The starting design was a 64-residue minibinder built largely of beta strands, set against a bacterial N-acetyltransferase domain-containing protein.

Target sequence: MLQMLELRTVGAPLAGPLGEFFERLRAAGDERQFHPHPLDRAEADRRTRYDGRDLYYVLMDEARVIGYGMLRGWDEGYDIPSLGIAVHPDERGKGLSRLIMLFLHAAAKRRGAGTVRLTVNADNATALRLYREIGYTLRDMGGGRLEGIIRL

Starting binder: MTLRLNFPSRDDISEIEIDLDGEPEDDGDAISYRTTFTIIRKDGSTEEKDGYLVLKDNKLYLVP

Backbone model:
Amino acid sequence: MLQMLELRTVGAPLAGPLGEFFERLRAAGDERQFHPHPLDRAEADRRTRYDGRDLYYVLMDEARVIGYGMLRGWDEGYDIPSLGIAVHPDERGKGLSRLIMLFLHAAAKRRGAGTVRLTVNADNATALRLYREIGYTLRDMGGGRLEGIIRL
Amino acid sequence: MTLRLNFPSRDDISEIEIDLDGEPEDDGDAISYRTTFTIIRKDGSTEEKDGYLVLKDNKLYLVP
Repeated sequence: MLQMLELRTVGAPLAGPLGEFFERLRAAGDERQFHPHPLDRAEADRRTRYDGRDLYYVLMDEARVIGYGMLRGWDEGYDIPSLGIAVHPDERGKGLSRLIMLFLHAAAKRRGAGTVRLTVNADNATALRLYREIGYTLRDMGGGRLEGIIRL
Repeated sequence: MTLRLNFPSRDDISEIEIDLDGEPEDDGDAISYRTTFTIIRKDGSTEEKDGYLVLKDNKLYLVP
């Protein structure tokens, strides 16, 4: 059995590593493409204390956070969760986004969701290519944004 | 679907290529995806195996 990457629910012991991850995303300018919430250590603290109905996961390589995934909308009573992902800038080009999305789709299916949505900037060519390859149908939302939908 | 994973915490492995086939199997405890994967080592050697990508207890395993 090979040593495994670990996908963990975000929790209190992870505030430090998650904070470092958020700061690295912000330093790389990634907040333009990924802005579900602030990207700072205060928010990492808040995320580790989150206790609602939405799902937040980190992809761990030992003690280091290398990816982050979410399914949101259930707190607001929405039946179709919205998917968000981010990969550590130094870990891109390795298929980690696909891996995280595979997990998130499985998690959504276990929650009884038949459909997952996401939004993405129309100028984010890398993300658009990924979502189309995975099977999302993309449509224009206006304002430079696309909505992606996939049936599970 | 093809994944390419790099494991910086593994001294002997450069990357693992993972091909996923078919639908996942969910037994209520674990979700498993049948896969063929290729281990590519830092010395350039490769090894191809059949196995599973397994999600259990919020952890990901690659099981030969």

Every structure and outcome here came from computer prediction, and none was measured in a lab.

The binder's sixth strand lay along the target's N-terminal strand, with binder Leu62 against target Leu2 and Met4. Binder Leu3, Tyr33, Leu55 and Leu60 covered a hydrophobic helix face formed by target Leu99, Leu102 and Phe103. Farther along that helix, target Arg110 made a salt bridge with binder Asp26. This design was our initial running best.

## Step 1: F37M and L62W

The F37M/L62W variant's affinity was estimated to be lower than that of the running best. Binder Phe37, in strand 3, had only grazed target Leu2, while Leu62 had rested on target Leu2 and Met4. The variant could not be placed confidently. Tryptophan may have been too bulky, but the paired change left that open.

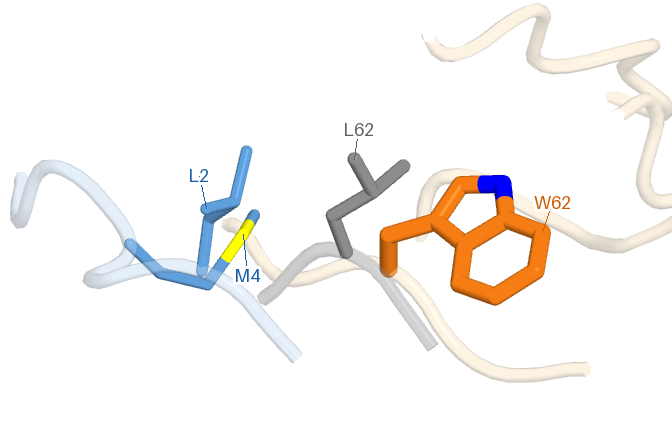
L62W beside target Leu2 and Met4, with the old side chain gray, the new one orange and target residues blue. Only one of the repeated predictions is pictured each time, with dashes for its possible hydrogen bonds; some don't hold up in repeat predictions, and the text doesn't count them.

## Step 2: L55F and Y61L

Variant L55F/Y61L was predicted to be affinity-enhancing and became the running best. In binder strand 5, Phe55 kept leucine's contact with target Phe103 and also reached target Leu7, so the larger ring plausibly filled more hydrophobic space. Position 61, in strand 6, traded target Met4 for Met1 and Gln3, and binder Lys59 stopped packing against target Glu6. Either mutation could have supplied the gain.

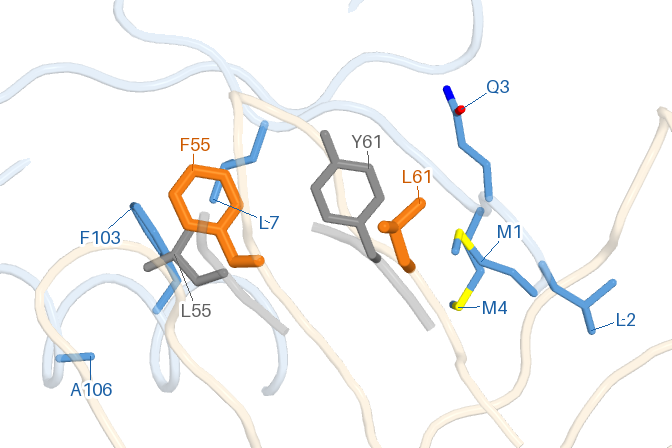
L55F and Y61L with target Met1, Gln3, Met4, Leu7 and Phe103.

## Step 3: S9N and L20M

Once S9N and L20M were introduced, the binder was predicted to bind far more weakly. Its loop residue Ser9 had no stable partner in the running best, while Leu20, in strand 2, lay against target Leu102. No reliable pose emerged. Flexible methionine may have fitted less snugly than branched leucine, though S9N could also have mattered.

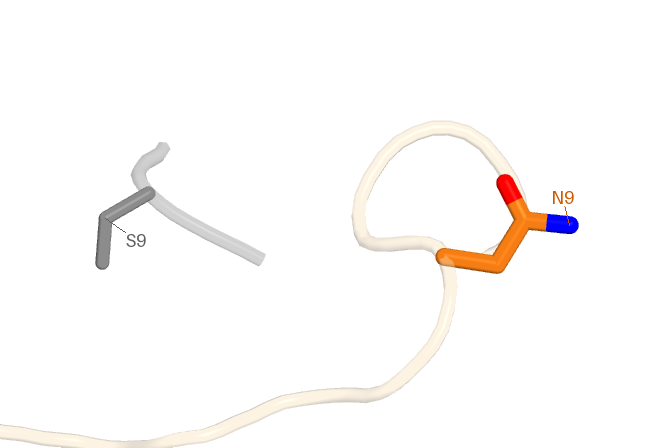
S9N superposed on the earlier pose, with no target residue near enough to draw.

## Step 4: D26A and F55G

Following D26A and F55G, computed affinity fell sharply relative to the running best, and the pose became uncertain. Alanine could not supply binder Asp26's salt bridge to target Arg110, and glycine removed the ring that had covered target Leu7 and Phe103. Either loss might have been enough.

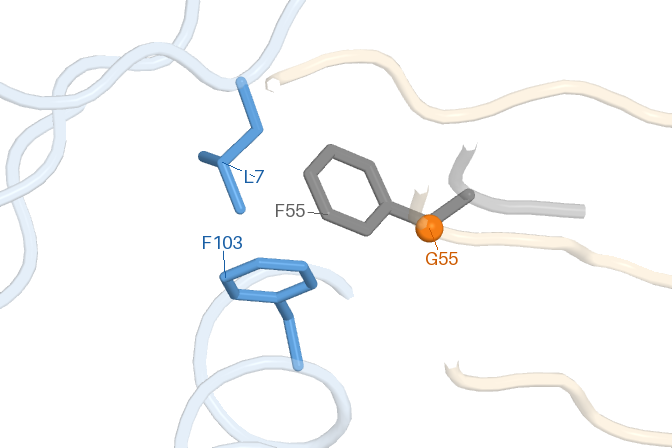
F55G beside target Leu7 and Phe103.

## Step 5: F7L and Y33A

The F7L/Y33A variant was modelled as a far worse binder than the running best, with no dependable pose. Binder Phe7, in a loop, had touched target Met4. Tyr33, in strand 3, had packed against target Leu102 and hydrogen-bonded to its backbone. Shrinking both aromatics probably left hydrophobic surface uncovered.

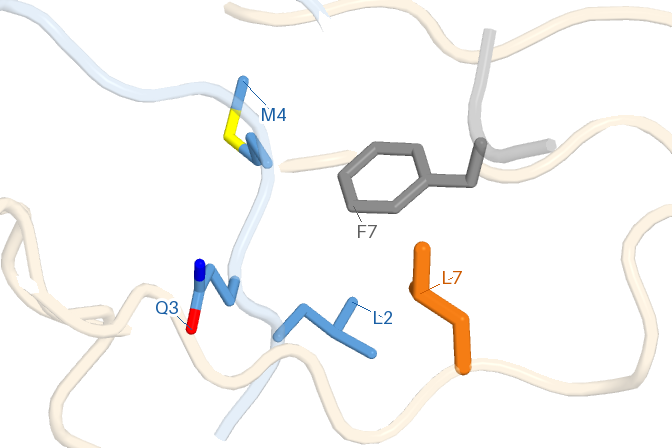
F7L superposed on the earlier pose, near target Leu2, Gln3 and Met4.

## Step 6: L20D and K59S

For the L20D/K59S variant, predicted binding deteriorated greatly, and its placement was unresolved. Aspartate put a charge where binder Leu20 had met target Leu102, usually a costly exchange. Serine also shortened binder Lys59, the strand 6 residue that had leaned on target Gln3, so the cause was not isolated.

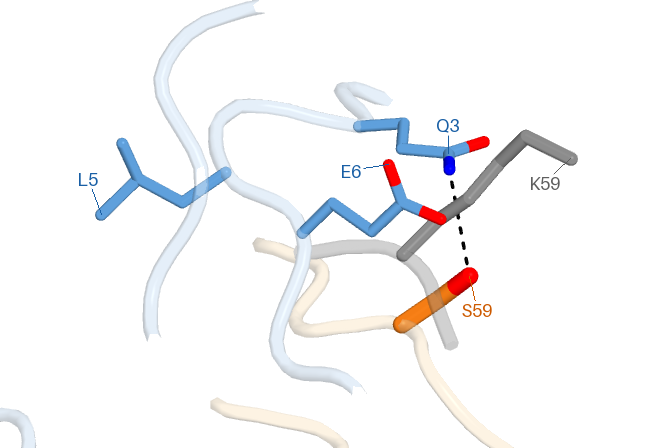
K59S near target Gln3, Leu5 and Glu6.

## Step 7: Y33R and L61R

The Y33R/L61R variant's affinity was estimated to be far below that of the running best. Binder Tyr33 had covered target Leu102, and Leu61 had lain against target Met1 and Gln3. With no trustworthy pose, we could only infer that these largely nonpolar contacts accommodated charge poorly.

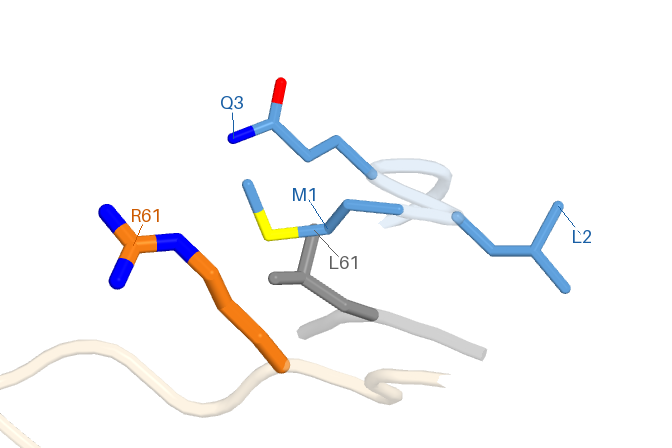
L61R near target Met1, Leu2 and Gln3.

## Step 8: I18M and D26N

Variant I18M/D26N was predicted to be strongly affinity-lowering and found no convincing pose. Binder Ile18, in strand 2, had packed against target Met4, and methionine gave up its strand-favoring branched shape. Asparagine kept binder Asp26's size but lacked the charge that paired with target Arg110. Both changes were plausible causes.

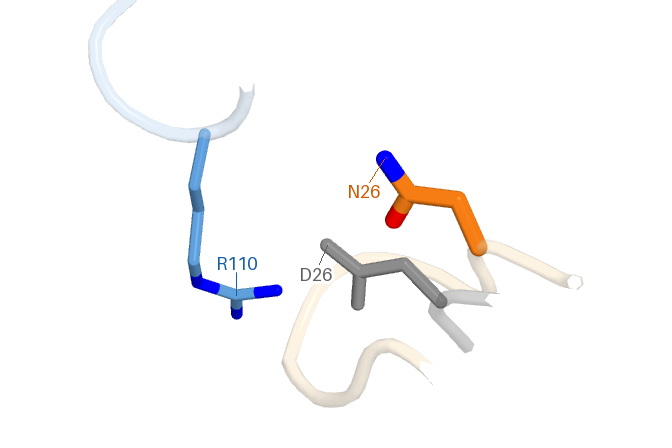
D26N beside target Arg110.

## Step 9: M1Q and L3P

With M1Q and L3P in strand 1, the binder became weaker in the prediction, and its position was uncertain. Its Met1 had touched target Arg98 and Leu102, and its Leu3 had touched target Gly95 and Leu99. Glutamine added polarity, while proline, lacking a backbone NH, may have disrupted the strand.

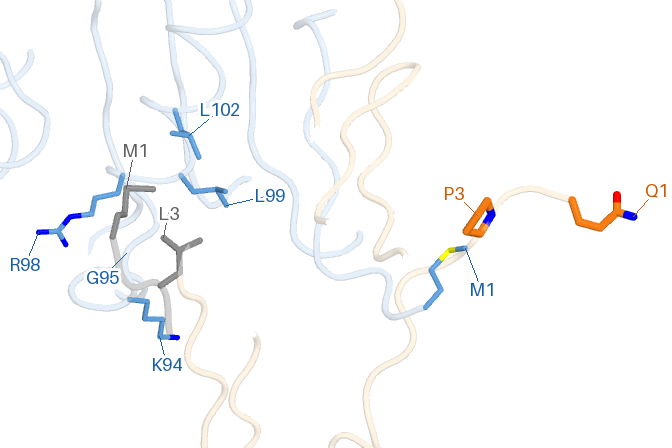
M1Q and L3P superposed on the earlier pose, near target Gly95, Arg98, Leu99 and Leu102.

## Step 10: D26E and A30I

After D26E and A30I, both in a binder loop, computed affinity decreased against the running best, and no firm pose remained. Glutamate preserved the charge that had engaged target Arg110 but lengthened its reach. Isoleucine added bulk where Ala30 had just brushed the same arginine. Altered geometry or crowding could explain the loss.

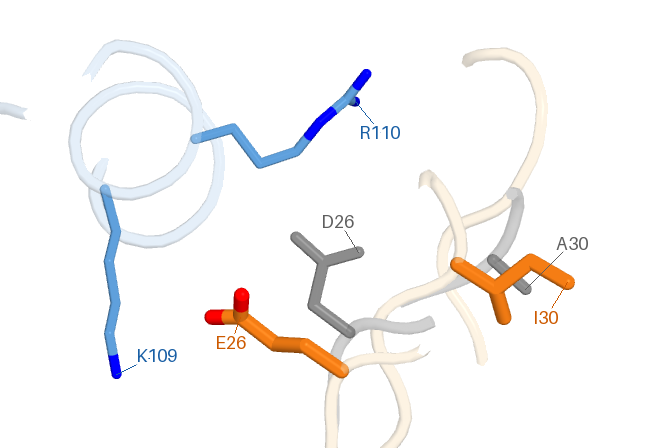
D26E and A30I near target Lys109 and Arg110.

## Step 11: F55Y and L62A

The F55Y/L62A variant was modelled as a worse binder than the running best and could not be positioned reliably. Tyrosine added a hydroxyl to the binder ring facing target Leu7 and Phe103. Binder Leu62 had hydrogen-bonded to target Leu2 through the backbone, which alanine could still do in principle, but a methyl group could hardly replace its packing on target Leu2 and Met4.

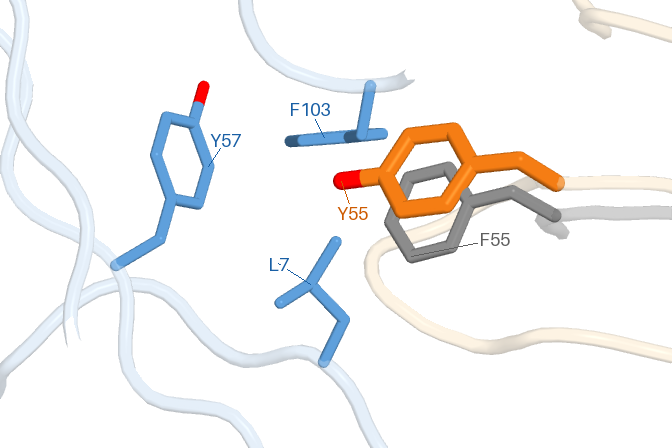
F55Y superposed on the earlier pose, near target Leu7, Tyr57 and Phe103.

## Step 12: F7L and L53V

For the F7L/L53V variant, predicted binding deteriorated sharply, leaving no credible pose. Binder Phe7 had rested on target Met4, while Leu53, in strand 5, had only skimmed target Met4 and Leu99. F7L had now appeared in two large losses, suggesting that the ring mattered, although it was never changed alone.

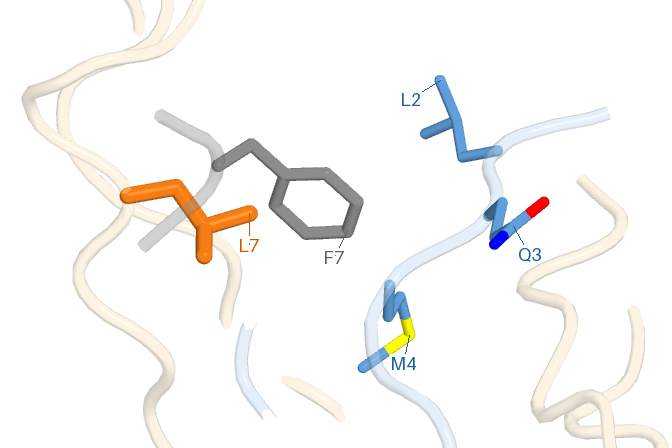
F7L superposed on the earlier pose, beside target Leu2, Gln3 and Met4.

## Step 13: L61E

The L61E variant's affinity was estimated to be far lower than that of the running best, with its pose undetermined. This single mutation put a carboxylate where binder leucine had met target Met1 and Gln3. Tyrosine and leucine had both been accommodated here, while the arginine and glutamate variants fared badly, suggesting a preference for an uncharged, hydrophobic side chain.

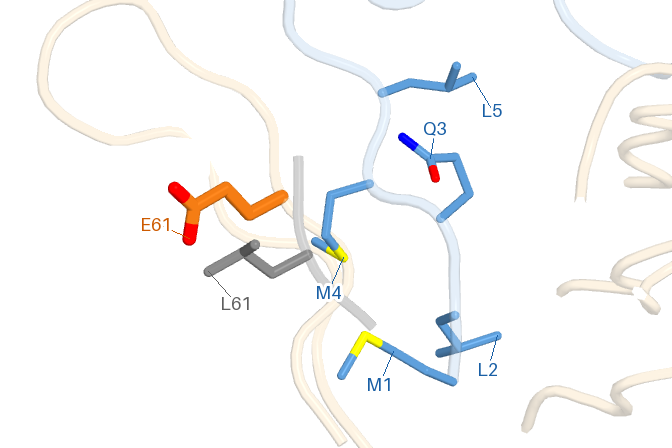
L61E beside the target strand from Met1 to Leu5.

## Step 14: G22P

Variant G22P was predicted to be affinity-enhancing and became the running best. Binder Gly22 had no lasting target contact, and proline only grazed target Leu102. Its neighbors changed more: binder Glu23 gained a salt bridge to target Lys109, and Pro24 settled against target Ala106. Proline probably stiffened the loop in a shape that suited the helix.

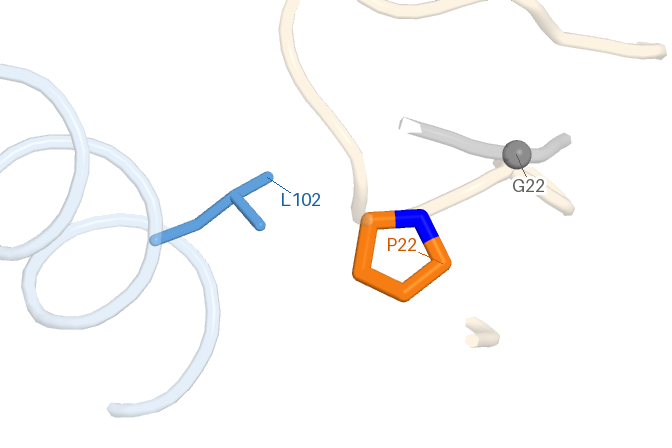
G22P near target Leu102, with the old binder superposed on the new pose.

## Step 15: Y33F and L60I

Once Y33F and L60I were introduced, the binder was predicted to bind far more tightly, and we carried both forward. Binder Phe33 still covered target Leu102, without tyrosine's hydrogen bond. In strand 6, Ile60 kept the backbone hydrogen bonds to target Met4 and Leu5 and the packing on Leu5 and Leu99, while adding packing on Met4, Glu6 and Leu7.

Binder Asp29 also regained a backbone hydrogen bond to target Arg110, and Leu61 lost touch with target Met1. Isoleucine's strand preference and broader packing offered a likely explanation, though Y33F may have contributed.

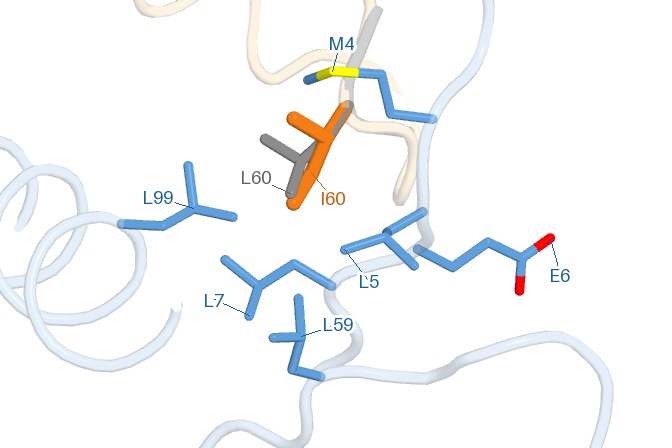
L60I with target Met4, Leu5, Glu6, Leu7, Leu59 and Leu99.

## Step 16: P64N

Following P64N, computed affinity was roughly maintained, and the running best kept its proline. Either residue at the binder's C-terminus made only glancing contact with target Met1, consistent with a peripheral role. Binder Phe55 lost a contact with target Leu99, at no evident cost.

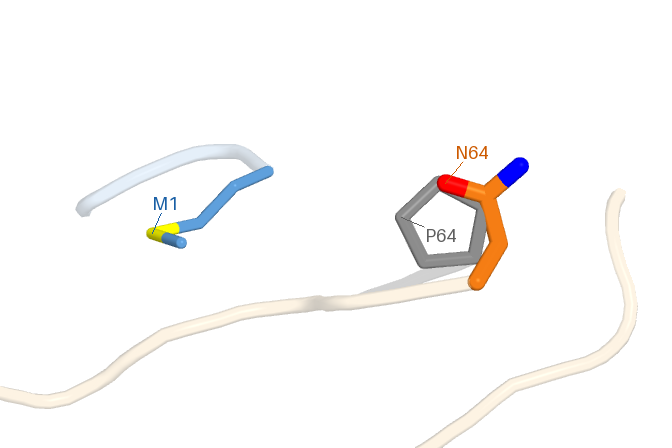
P64N beside target Met1.

## Step 17: N6K and N58G

The N6K/N58G variant was modelled as a better binder than the running best and replaced it. In binder strand 1, Lys6 still packed against target Lys94 and gained a backbone-to-backbone hydrogen bond with it. In a binder loop, Gly58 retained its backbone bond to target Leu7 but gave up asparagine's contact with target Arg8. Glycine may have eased the turn, but the two effects could not be separated.

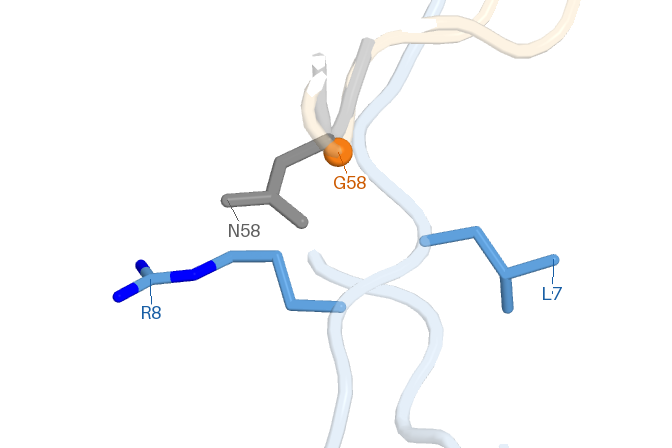
N58G beside target Leu7 and Arg8.

## Step 18: E23D and L53N

For the E23D/L53N variant, predicted binding deteriorated greatly. The shorter binder Asp23 lost the salt bridge to target Lys109. Binder Leu53 had lightly touched target Met4, Leu99 and Leu102, whereas polar Asn53 pressed against target Phe103.

Elsewhere, binder Arg10, Phe33 and Lys59 gained contacts with target Met4, Phe103 and Glu6, respectively. However, binder Leu5 left target Met4 and Gly95, and Lys6 lost its backbone bond to target Lys94. The missing salt bridge and an amide in hydrophobic surroundings may both have hurt.

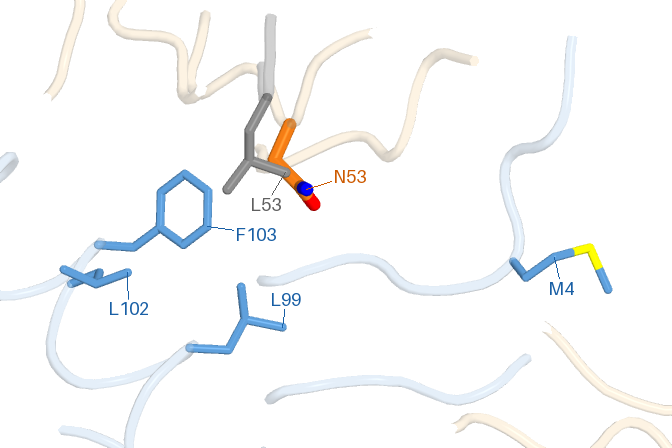
L53N among target Met4, Leu99, Leu102 and Phe103.

## The final design

The best design overall came from step 17 and carried N6K, G22P, Y33F, L55F, N58G, L60I and Y61L. It was predicted to bind far better than the start, with a confidently modelled interface.

Final binder: MTLRLKFPSRDDISEIEIDLDPEPEDDGDAISFRTTFTIIRKDGSTEEKDGYLVFKDGKILLVP

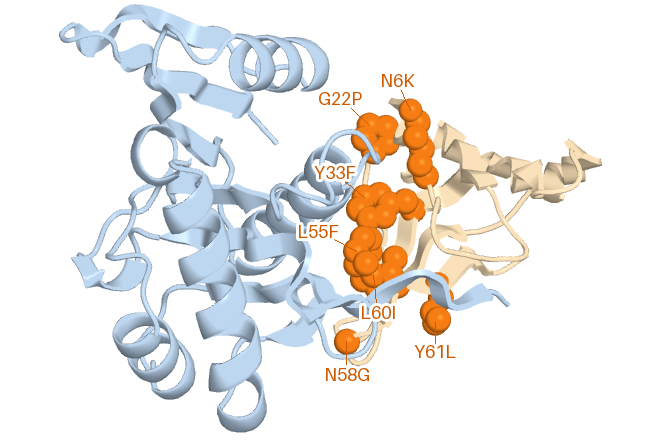
The final complex, with the target pale blue, the binder pale orange and side chains changed from the start as orange spheres.

## What the target wanted

The predictions favored a binder that paired its backbone with the target's N-terminal strand, through binder positions 58, 60 and 62, and covered the neighboring helix with hydrophobic side chains. The preferred combination had isoleucine at 60, leucines at 61 and 62, phenylalanine at 55 against target Leu7, Leu99 and Phe103, and phenylalanine at 33 against target Leu102. Binder Leu3 and Leu20 extended the helix coverage, while Phe7 and Ile18 met target Met4.

At the polar edge, the predictions favored a proline-stiffened binder loop, with Glu23 reaching target Lys109 and Asp26 pairing with target Arg110. They argued against shortening or neutralizing those acids, shrinking the aromatics, or putting charged or polar groups into the hydrophobic contacts. Most of these preferences came from paired mutations. The clearest individual lessons were to favor proline at binder position 22 and to avoid glutamate at 61.